Biochemist: The target is a cupin domain-containing protein: MIKKKNEMVTSVREKMRGGNGSVLATSLMDEGTIAHCRLFSELKLEKGCSIGQHDHVNETEYYLITGGQGIVTEADGEKTVSAGDLVITGGGASHAIRNEGDEPLTFIALIILD

The starting antibody Fv is: VH: QVQLVQSGAEVKKPGASVKVSCKASGYNFDGYAHHWVRQAPGQGLEWMGRIYKDGINAKYAPRLQDRVTMTRDTSTSTVYMELSSLRSEDTAVYYCARLSRLEPNYWGQGTTVTVSS VL: DVVMTQSPLSLPVTLGQPASISCKSSQSLDDPDLGTNLNWFQQRPGQSPRRLIYEASKRDSGVPDRFSGSGSGTDFTLKISRVEAEDVGVYYCMQNDYNSVTFGQGTRLEIK

In silico complex, binder last:
């Protein structure tokens, strides 16, 4: 099966998780189509946009960075990420991500339930 | 263009089983979960469950989980709902549906199942 | 399980007058990743249900603008600004998450 890009719905999330600006979210698969998954989307943050600090309890979130550079905030500090990097947050851990760079920050977000 | 076409009405006795079919067309069948919702005469809508793929990803309403099985056949783009140990309170119209948070929703025409002694 | 409670259950309305239907959920439907998980469906007599509103306030394609949705958290409202004869039917609020789908009891709208 191939799902074409024009079959995917893009929506805008304002101030996601208490962050700044907008996040463009493209739904890759509908909810309920992947076992134990509540989110499978491509996220895009323009310069100055962010997803605010939040916890993942009874689930694990994966960000696979596909473009640009981001700053991830974890409990132990800030860390730079770039294309190819994987951010893994679960077990009650917390994270935020922001784009302070000049290019769009893009990543695949996947949330798998425990 | 999207269509969900269900099998015809059924009359069953208590204790029997019923299997309702729902044939999909006009979209990429494999990319979507399919839901079953029933409605007893004069009553509201009751979600029965959903299936994606060959049933590994099935979810059933707790009230029905011991009696309902959902399957599908990708080669015919058809989903099935089987309800066993039928009771008179299972008399209802049974709908298949493609439900989504953001994408359009589509419903079959409904299948009347009557359970009478 | 999320419990969805509608009021009123029966709603007689004069043609051309406004109508308002309430839906309350047993837990917040605000999903910070996916948006507000509240839908409104219309079922006309003898027909299958049709979605009117998604994400609490967004109209589906082809839904007249006299229909509007509002609310967040656990409290939601569907409004019809001017009821027309074709609006007769039963209206359901619904939530759809990765675990389950839950409908309200339904509100029967009739022209008096």
């Amino acid at each position: 099966m191939i799902k074409k890009k024009n079959e995917m719905v893009t929506s805008v999330r304002e101030k996601m998780r208490g962050g700044n600006g907008s996040v463009l979210a493209t739904s890759l698969m509908d909810e309920g189509t992947i076992a134990h998954c509540r989110l499978f989307s491509e996220l895009k943050l323009e310069k100055g946009c962010s997803i605010g600090q939040h916890d993942h309890v009874n689930e694990t979130e994966y960000y696979l960075i596909t473009g640009g550079q981001g700053i991830v905030t974890e409990a132990d500090g800030e860390k730079t990420v770039s294309a190819g990097d994987l951010v893994i947050t679960g077990g009650g851990a917390s994270h935020a991500i922001r784009n302070e760079g000049d290019e769009p920050l893009t990543f695949i977000a996947l949330i798998i339930l425990d | 263009q999207v269509q969900l076409v269900q099998s015809g009405a059924e009359v069953k006795k208590p204790g029997a089983s019923v299997k309702v079919s729902c044939k999909a067309s006009g979209y990429n069948f494999d990319g979507y979960a399919h839901h079953w919702v029933r409605q007893a005469p004069g009553q509201g809508l009751e979600w029965m469950g959903r299936i994606y793929k060959d049933g590994i990803n099935a979810k059933y309403a707790p009230r029905l989980q011991d009696r309902v099985t959902m399957t599908r056949d990708t080669s015919t783009s058809t989903v099935y709902m089987e309800l066993s140990s039928l009771r008179s309170e299972d008399t209802a119209v049974y709908y298949c549906a493609r439900l989504s948070r953001l994408e359009p929703n589509y419903w079959g025409q409904g299948t009347t199942v009557t359970v009478s002694s | 399980d999320v419990v969805m409670t509608q009021s009123p259950l029966s709603l007689p309305v004069t043609l051309g007058q406004p109508a308002s239907i309430s839906c309350k959920s047993s837990q917040s439907l605000d999903d910070p990743d996916l948006g507000t998980n509240l839908n409104w469906f219309q079922q006309r007599p003898g027909q299958s249900p049709r979605r009117l509103i998604y994400e609490a306030s967004k109209r589906d394609s082809g839904v007249p603008d006299r229909f509007s949705g509002s609310g967040s958290g656990t409290d939601f409202t569907l409004k019809i600004s001017r009821v027309e004869a074709e609006d007769v039917g039963v209206y359901y609020c619904m939530q759809n998450d990765y675990n389950s789908v839950t409908f309200g009891q339904g509100t029967r709208l009739e022209i008096k």

Structural biologist: Every structure and binding outcome here is predicted, and none is measured.

Biochemist: Numbering each chain sequentially, what does VH G31→D in CDR-H1 do in the first round?

Structural biologist: Computed binding drops sharply. The glycine only grazes target M1, M29 and T33, and the aspartate variant cannot be placed reliably, so contacts cannot explain the loss. The starting design remains the parent.

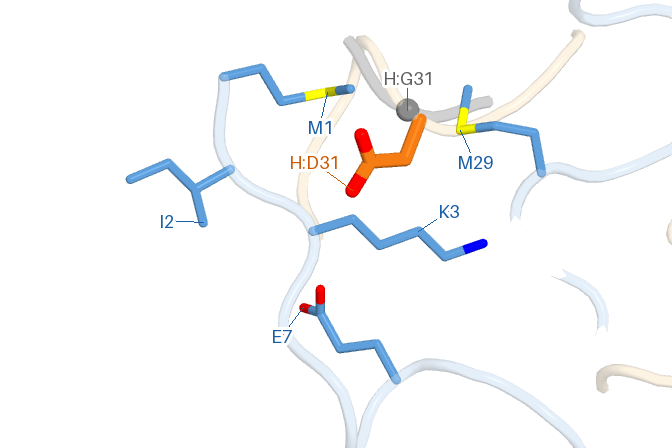
VH G31→D overlaid on the parent's pose near target M1, K3 and M29, with the old residue gray, the new one orange and the target blue. Here and below, any dashes link polar atoms that lie close in one sampled model; a bond that most other predictions lack is treated as absent in the text.

Biochemist: What about VH Y52→R in CDR-H2?

Structural biologist: It is predicted to improve binding and becomes the parent. Tyrosine rests against target T33, whereas arginine lies along the loop from G32 to A35 and hydrogen-bonds to the G32 backbone. That broader coverage probably helps. VL Y98 also gains contact with target H36, though VH E103 leaves target V9.

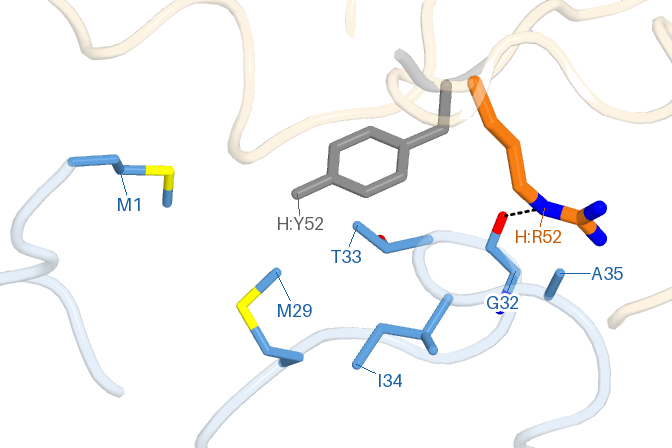
VH Y52→R beside target G32, T33, I34 and A35.

Biochemist: And VL Y98→K in CDR-L3?

Structural biologist: It ranks about level, so the parent stays. Lysine still touches target E31 and L113, but loses tyrosine's contacts with G32 and H36 and the backbone hydrogen bond to E31. Those may be dispensable, or offset by VH E103 returning to target V9.

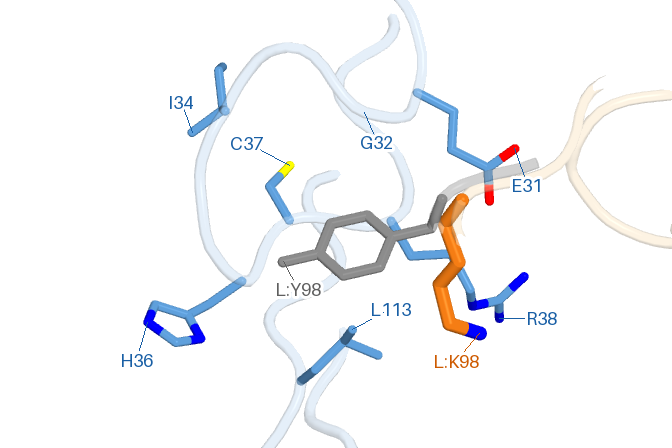
VL Y98→K with target E31, G32, H36 and L113.

Biochemist: How does VH R101→H in CDR-H3 fare?

Structural biologist: The modelled interaction gets much weaker, and arginine stays. Histidine keeps the backbone hydrogen bond to target D30 but, being shorter and mostly neutral, replaces the salt bridge to E31 with simple packing. VL Y98 also loses its hydrogen bond to target E31 and its packing against H36, so the damage may be spread across both loops.

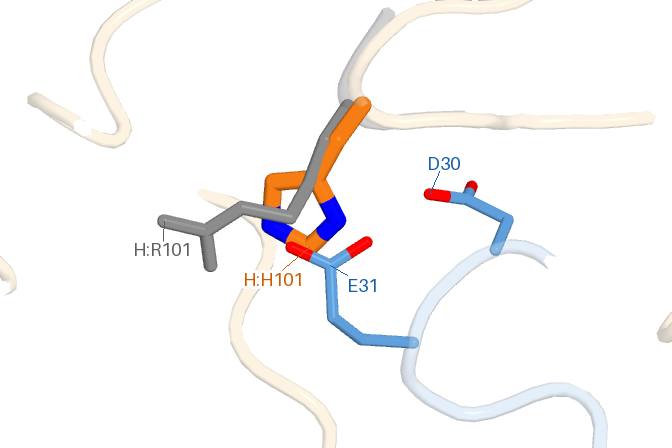
VH R101→H next to target D30 and E31.

Biochemist: What happens with VL G35→W in CDR-L1?

Structural biologist: It ranks lower and is dropped. Glycine just brushes target R13, while tryptophan lies against the strand residues S11 and R13. Neighbouring VL L34 loses contact with target E31, suggesting that the bulky ring disturbs how the loop sits.

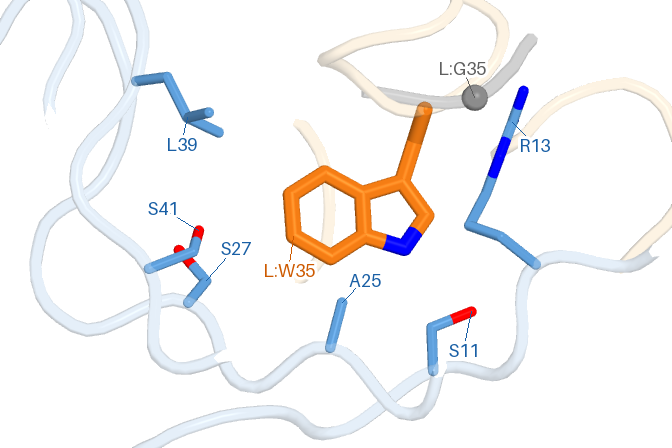
VL G35→W near target S11, R13 and L39.

Biochemist: And VL D33→L, in the same loop?

Structural biologist: That is predicted to impair binding severely, so the parent stands. Aspartate forms salt bridges with target R17 and R38 while touching M16 and L39. The variant has no dependable pose, but leucine cannot pair with those positive charges, which is the likely cost.

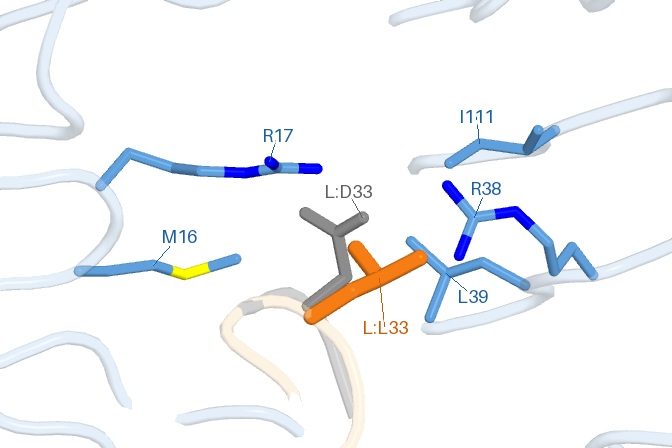
VL D33→L among target M16, R17, R38 and L39.

Biochemist: What does VL Y98→A do?

Structural biologist: Computed binding hardly moves, and tyrosine is retained. Alanine touches only target E31, giving up G32, H36 and L113. Elsewhere, VL E55 and VL K58 gain hydrogen bonds to target S11, and VH E103 meets target V9, which may compensate. As with lysine, the ring appears unnecessary.

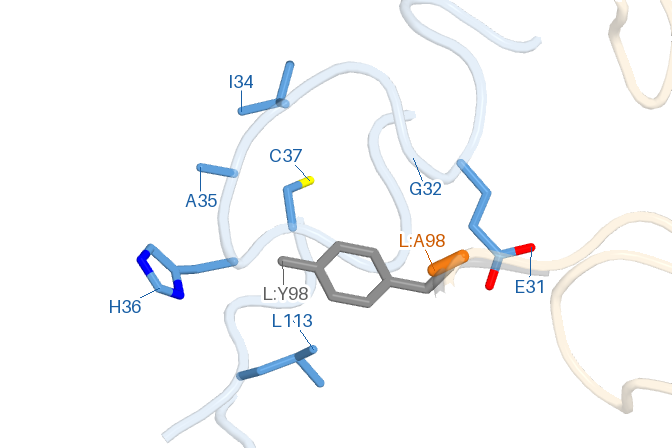
VL Y98→A with target E31, G32, H36 and L113.

Biochemist: How about VH E103→Q in CDR-H3?

Structural biologist: The modelled interaction weakens, so glutamate stays. Its salt bridge to target K3 gives way to a hydrogen bond with the E7 backbone and packing against V9. VH R101 also loses its hydrogen bond to target D30. Since glutamine is similar in size, the missing charge is the likely cause.

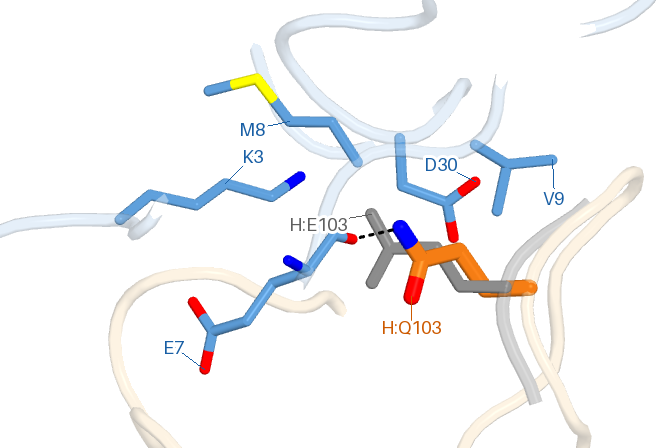
VH E103→Q near target K3, E7 and V9.

Biochemist: What comes of VH K53→L in CDR-H2?

Structural biologist: Computed binding goes up, making this the new parent. Lysine has no lasting contact with the target. Leucine settles against target M29 and T33, and its backbone hydrogen-bonds to that of T33. A nonpolar side chain plausibly suits this patch and draws the two main chains together.

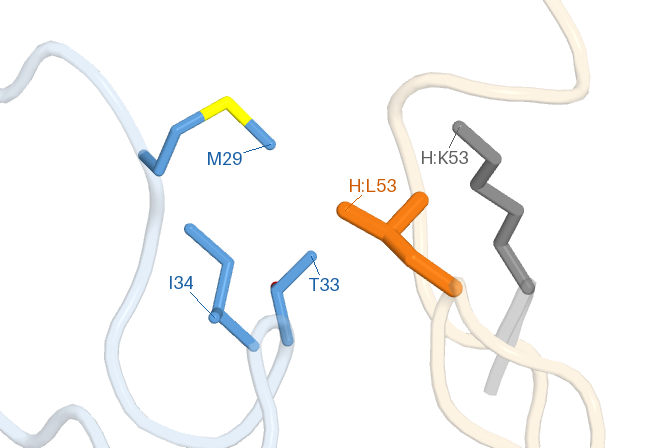
VH K53→L beside target M29, T33 and I34.

Biochemist: And VH R52→F, next door?

Structural biologist: It ranks higher and is carried forward. In this parent, arginine touches target G32, T33 and A35. Phenylalanine gives up the hydrogen bond to G32 but adds I34. Coverage of this loop seems to matter more than charge. A ring alone may not suffice, since tyrosine reaches only target T33 in the starting design.

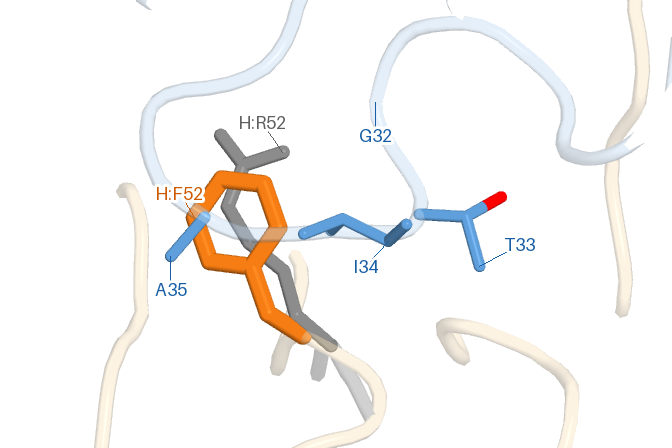
VH R52→F along target G32, T33, I34 and A35.

Biochemist: What about VL G35→R?

Structural biologist: Computed binding falls steeply, and glycine stays. No trustworthy pose emerges. Glycine sits at the edge of target R13, so charge repulsion is possible, and together with the tryptophan result this suggests that large side chains fit poorly here.

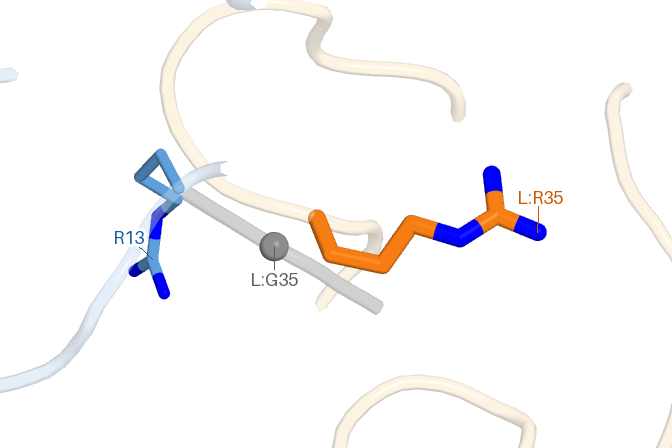
VL G35→R with target R13.

Biochemist: How does the round with VH G31→V go?

Structural biologist: The modelled interaction is essentially unchanged, and the parent is kept. Valine makes fuller contact than glycine, against target M1 and K3, and VH Y32 gains a hydrogen bond to target E7. However, VH N28 loses its packing against target M1, so the changes may cancel.

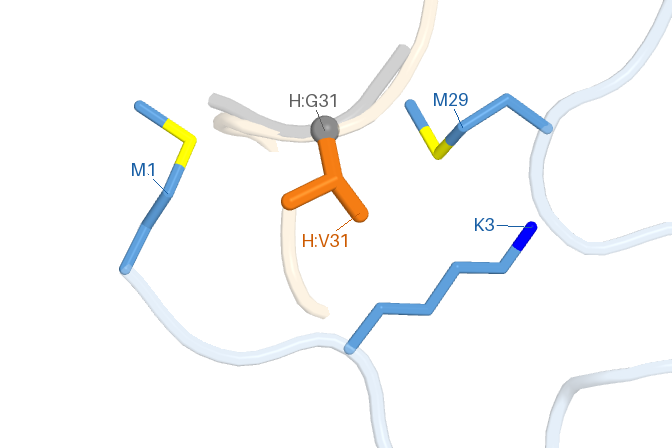
VH G31→V near target M1, K3 and M29.

Biochemist: What does VH R101→H do on the current parent?

Structural biologist: This time it ranks about the same, and arginine is kept. The salt bridge to target E31 goes again, but histidine now adds a hydrogen bond to D30 and touches both acids, while VL D31 gains a salt bridge to target R38. These may compensate, so a mutation's cost appears to depend on its background.

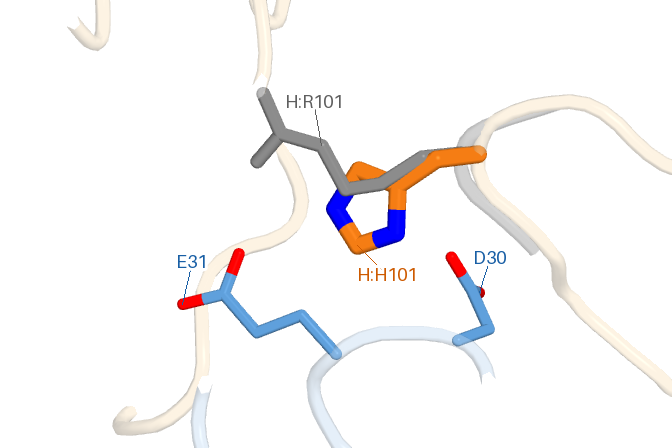
VH R101→H beside target D30 and E31.

Biochemist: And VH G31→L?

Structural biologist: Predicted binding holds steady, so glycine remains. Leucine reaches target M1 and K3, but VH N28 loses both its contact with target M1 and its hydrogen bond to the I2 backbone. With two nonpolar residues tolerated, aspartate's problem may be charge rather than size, although that round has a different parent.

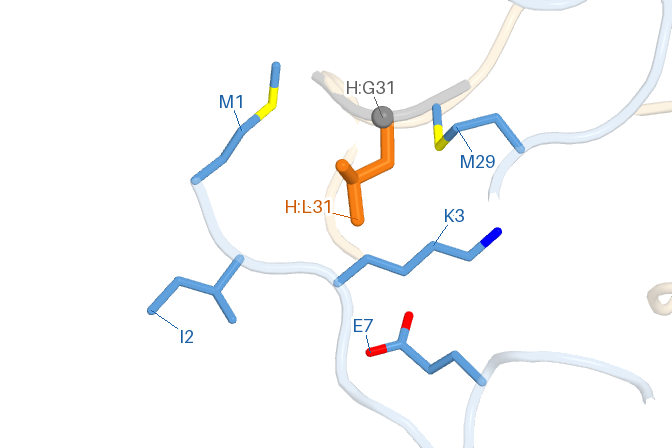
VH G31→L near target M1, I2 and K3.

Biochemist: What about VL D33→N?

Structural biologist: It ranks far lower and is not kept. Asparagine preserves the packing against target M16 and L39, and makes hydrogen bonds to R13 and R17, but the salt bridges to R17 and R38 disappear. With shape nearly conserved, this points to the negative charge, in agreement with the leucine result.

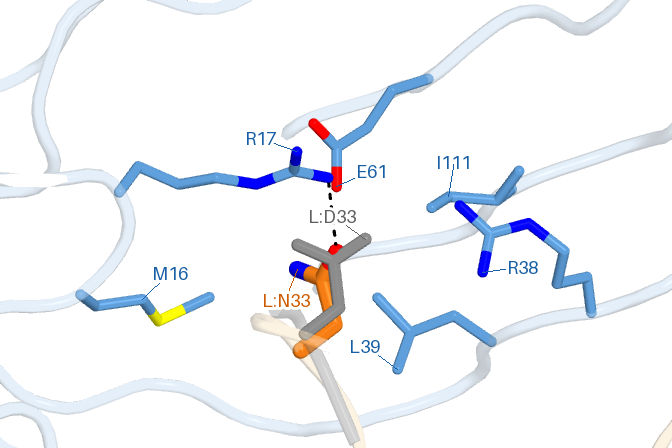
VL D33→N among target M16, R17, R38 and L39.

Biochemist: Which design comes out best overall?

Structural biologist: The one carrying VH Y52→F/K53→L, which ranks far above the start: VH: QVQLVQSGAEVKKPGASVKVSCKASGYNFDGYAHHWVRQAPGQGLEWMGRIFLDGINAKYAPRLQDRVTMTRDTSTSTVYMELSSLRSEDTAVYYCARLSRLEPNYWGQGTTVTVSS VL: DVVMTQSPLSLPVTLGQPASISCKSSQSLDDPDLGTNLNWFQQRPGQSPRRLIYEASKRDSGVPDRFSGSGSGTDFTLKISRVEAEDVGVYYCMQNDYNSVTFGQGTRLEIK

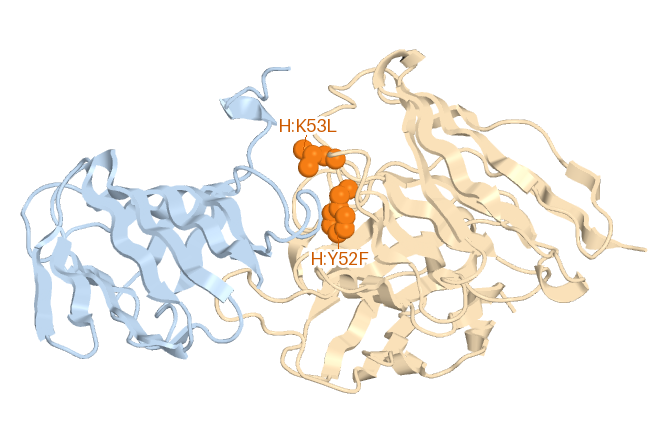
The whole final complex, with the target pale blue, the binder pale orange and side chains that differ from the start as orange spheres.

Biochemist: So what does this target want from a binder?

Structural biologist: The predictions favor nonpolar side chains against the target loop from G32 to A35, with phenylalanine at VH 52 and leucine at VH 53. They also favor acids facing the target's basic residues, above all VL D33 against R17 and R38, and also VH E103 against K3. Arginine is the safer choice at VH 101, beside target D30 and E31, because histidine is tolerated in only one of two backgrounds.

VL 98 accepts lysine or alanine, and VH 31 accepts valine or leucine, without predicted gain. The models argue against neutralizing VL D33 or VH E103, putting aspartate at VH 31, or replacing VL G35 with a bulky residue.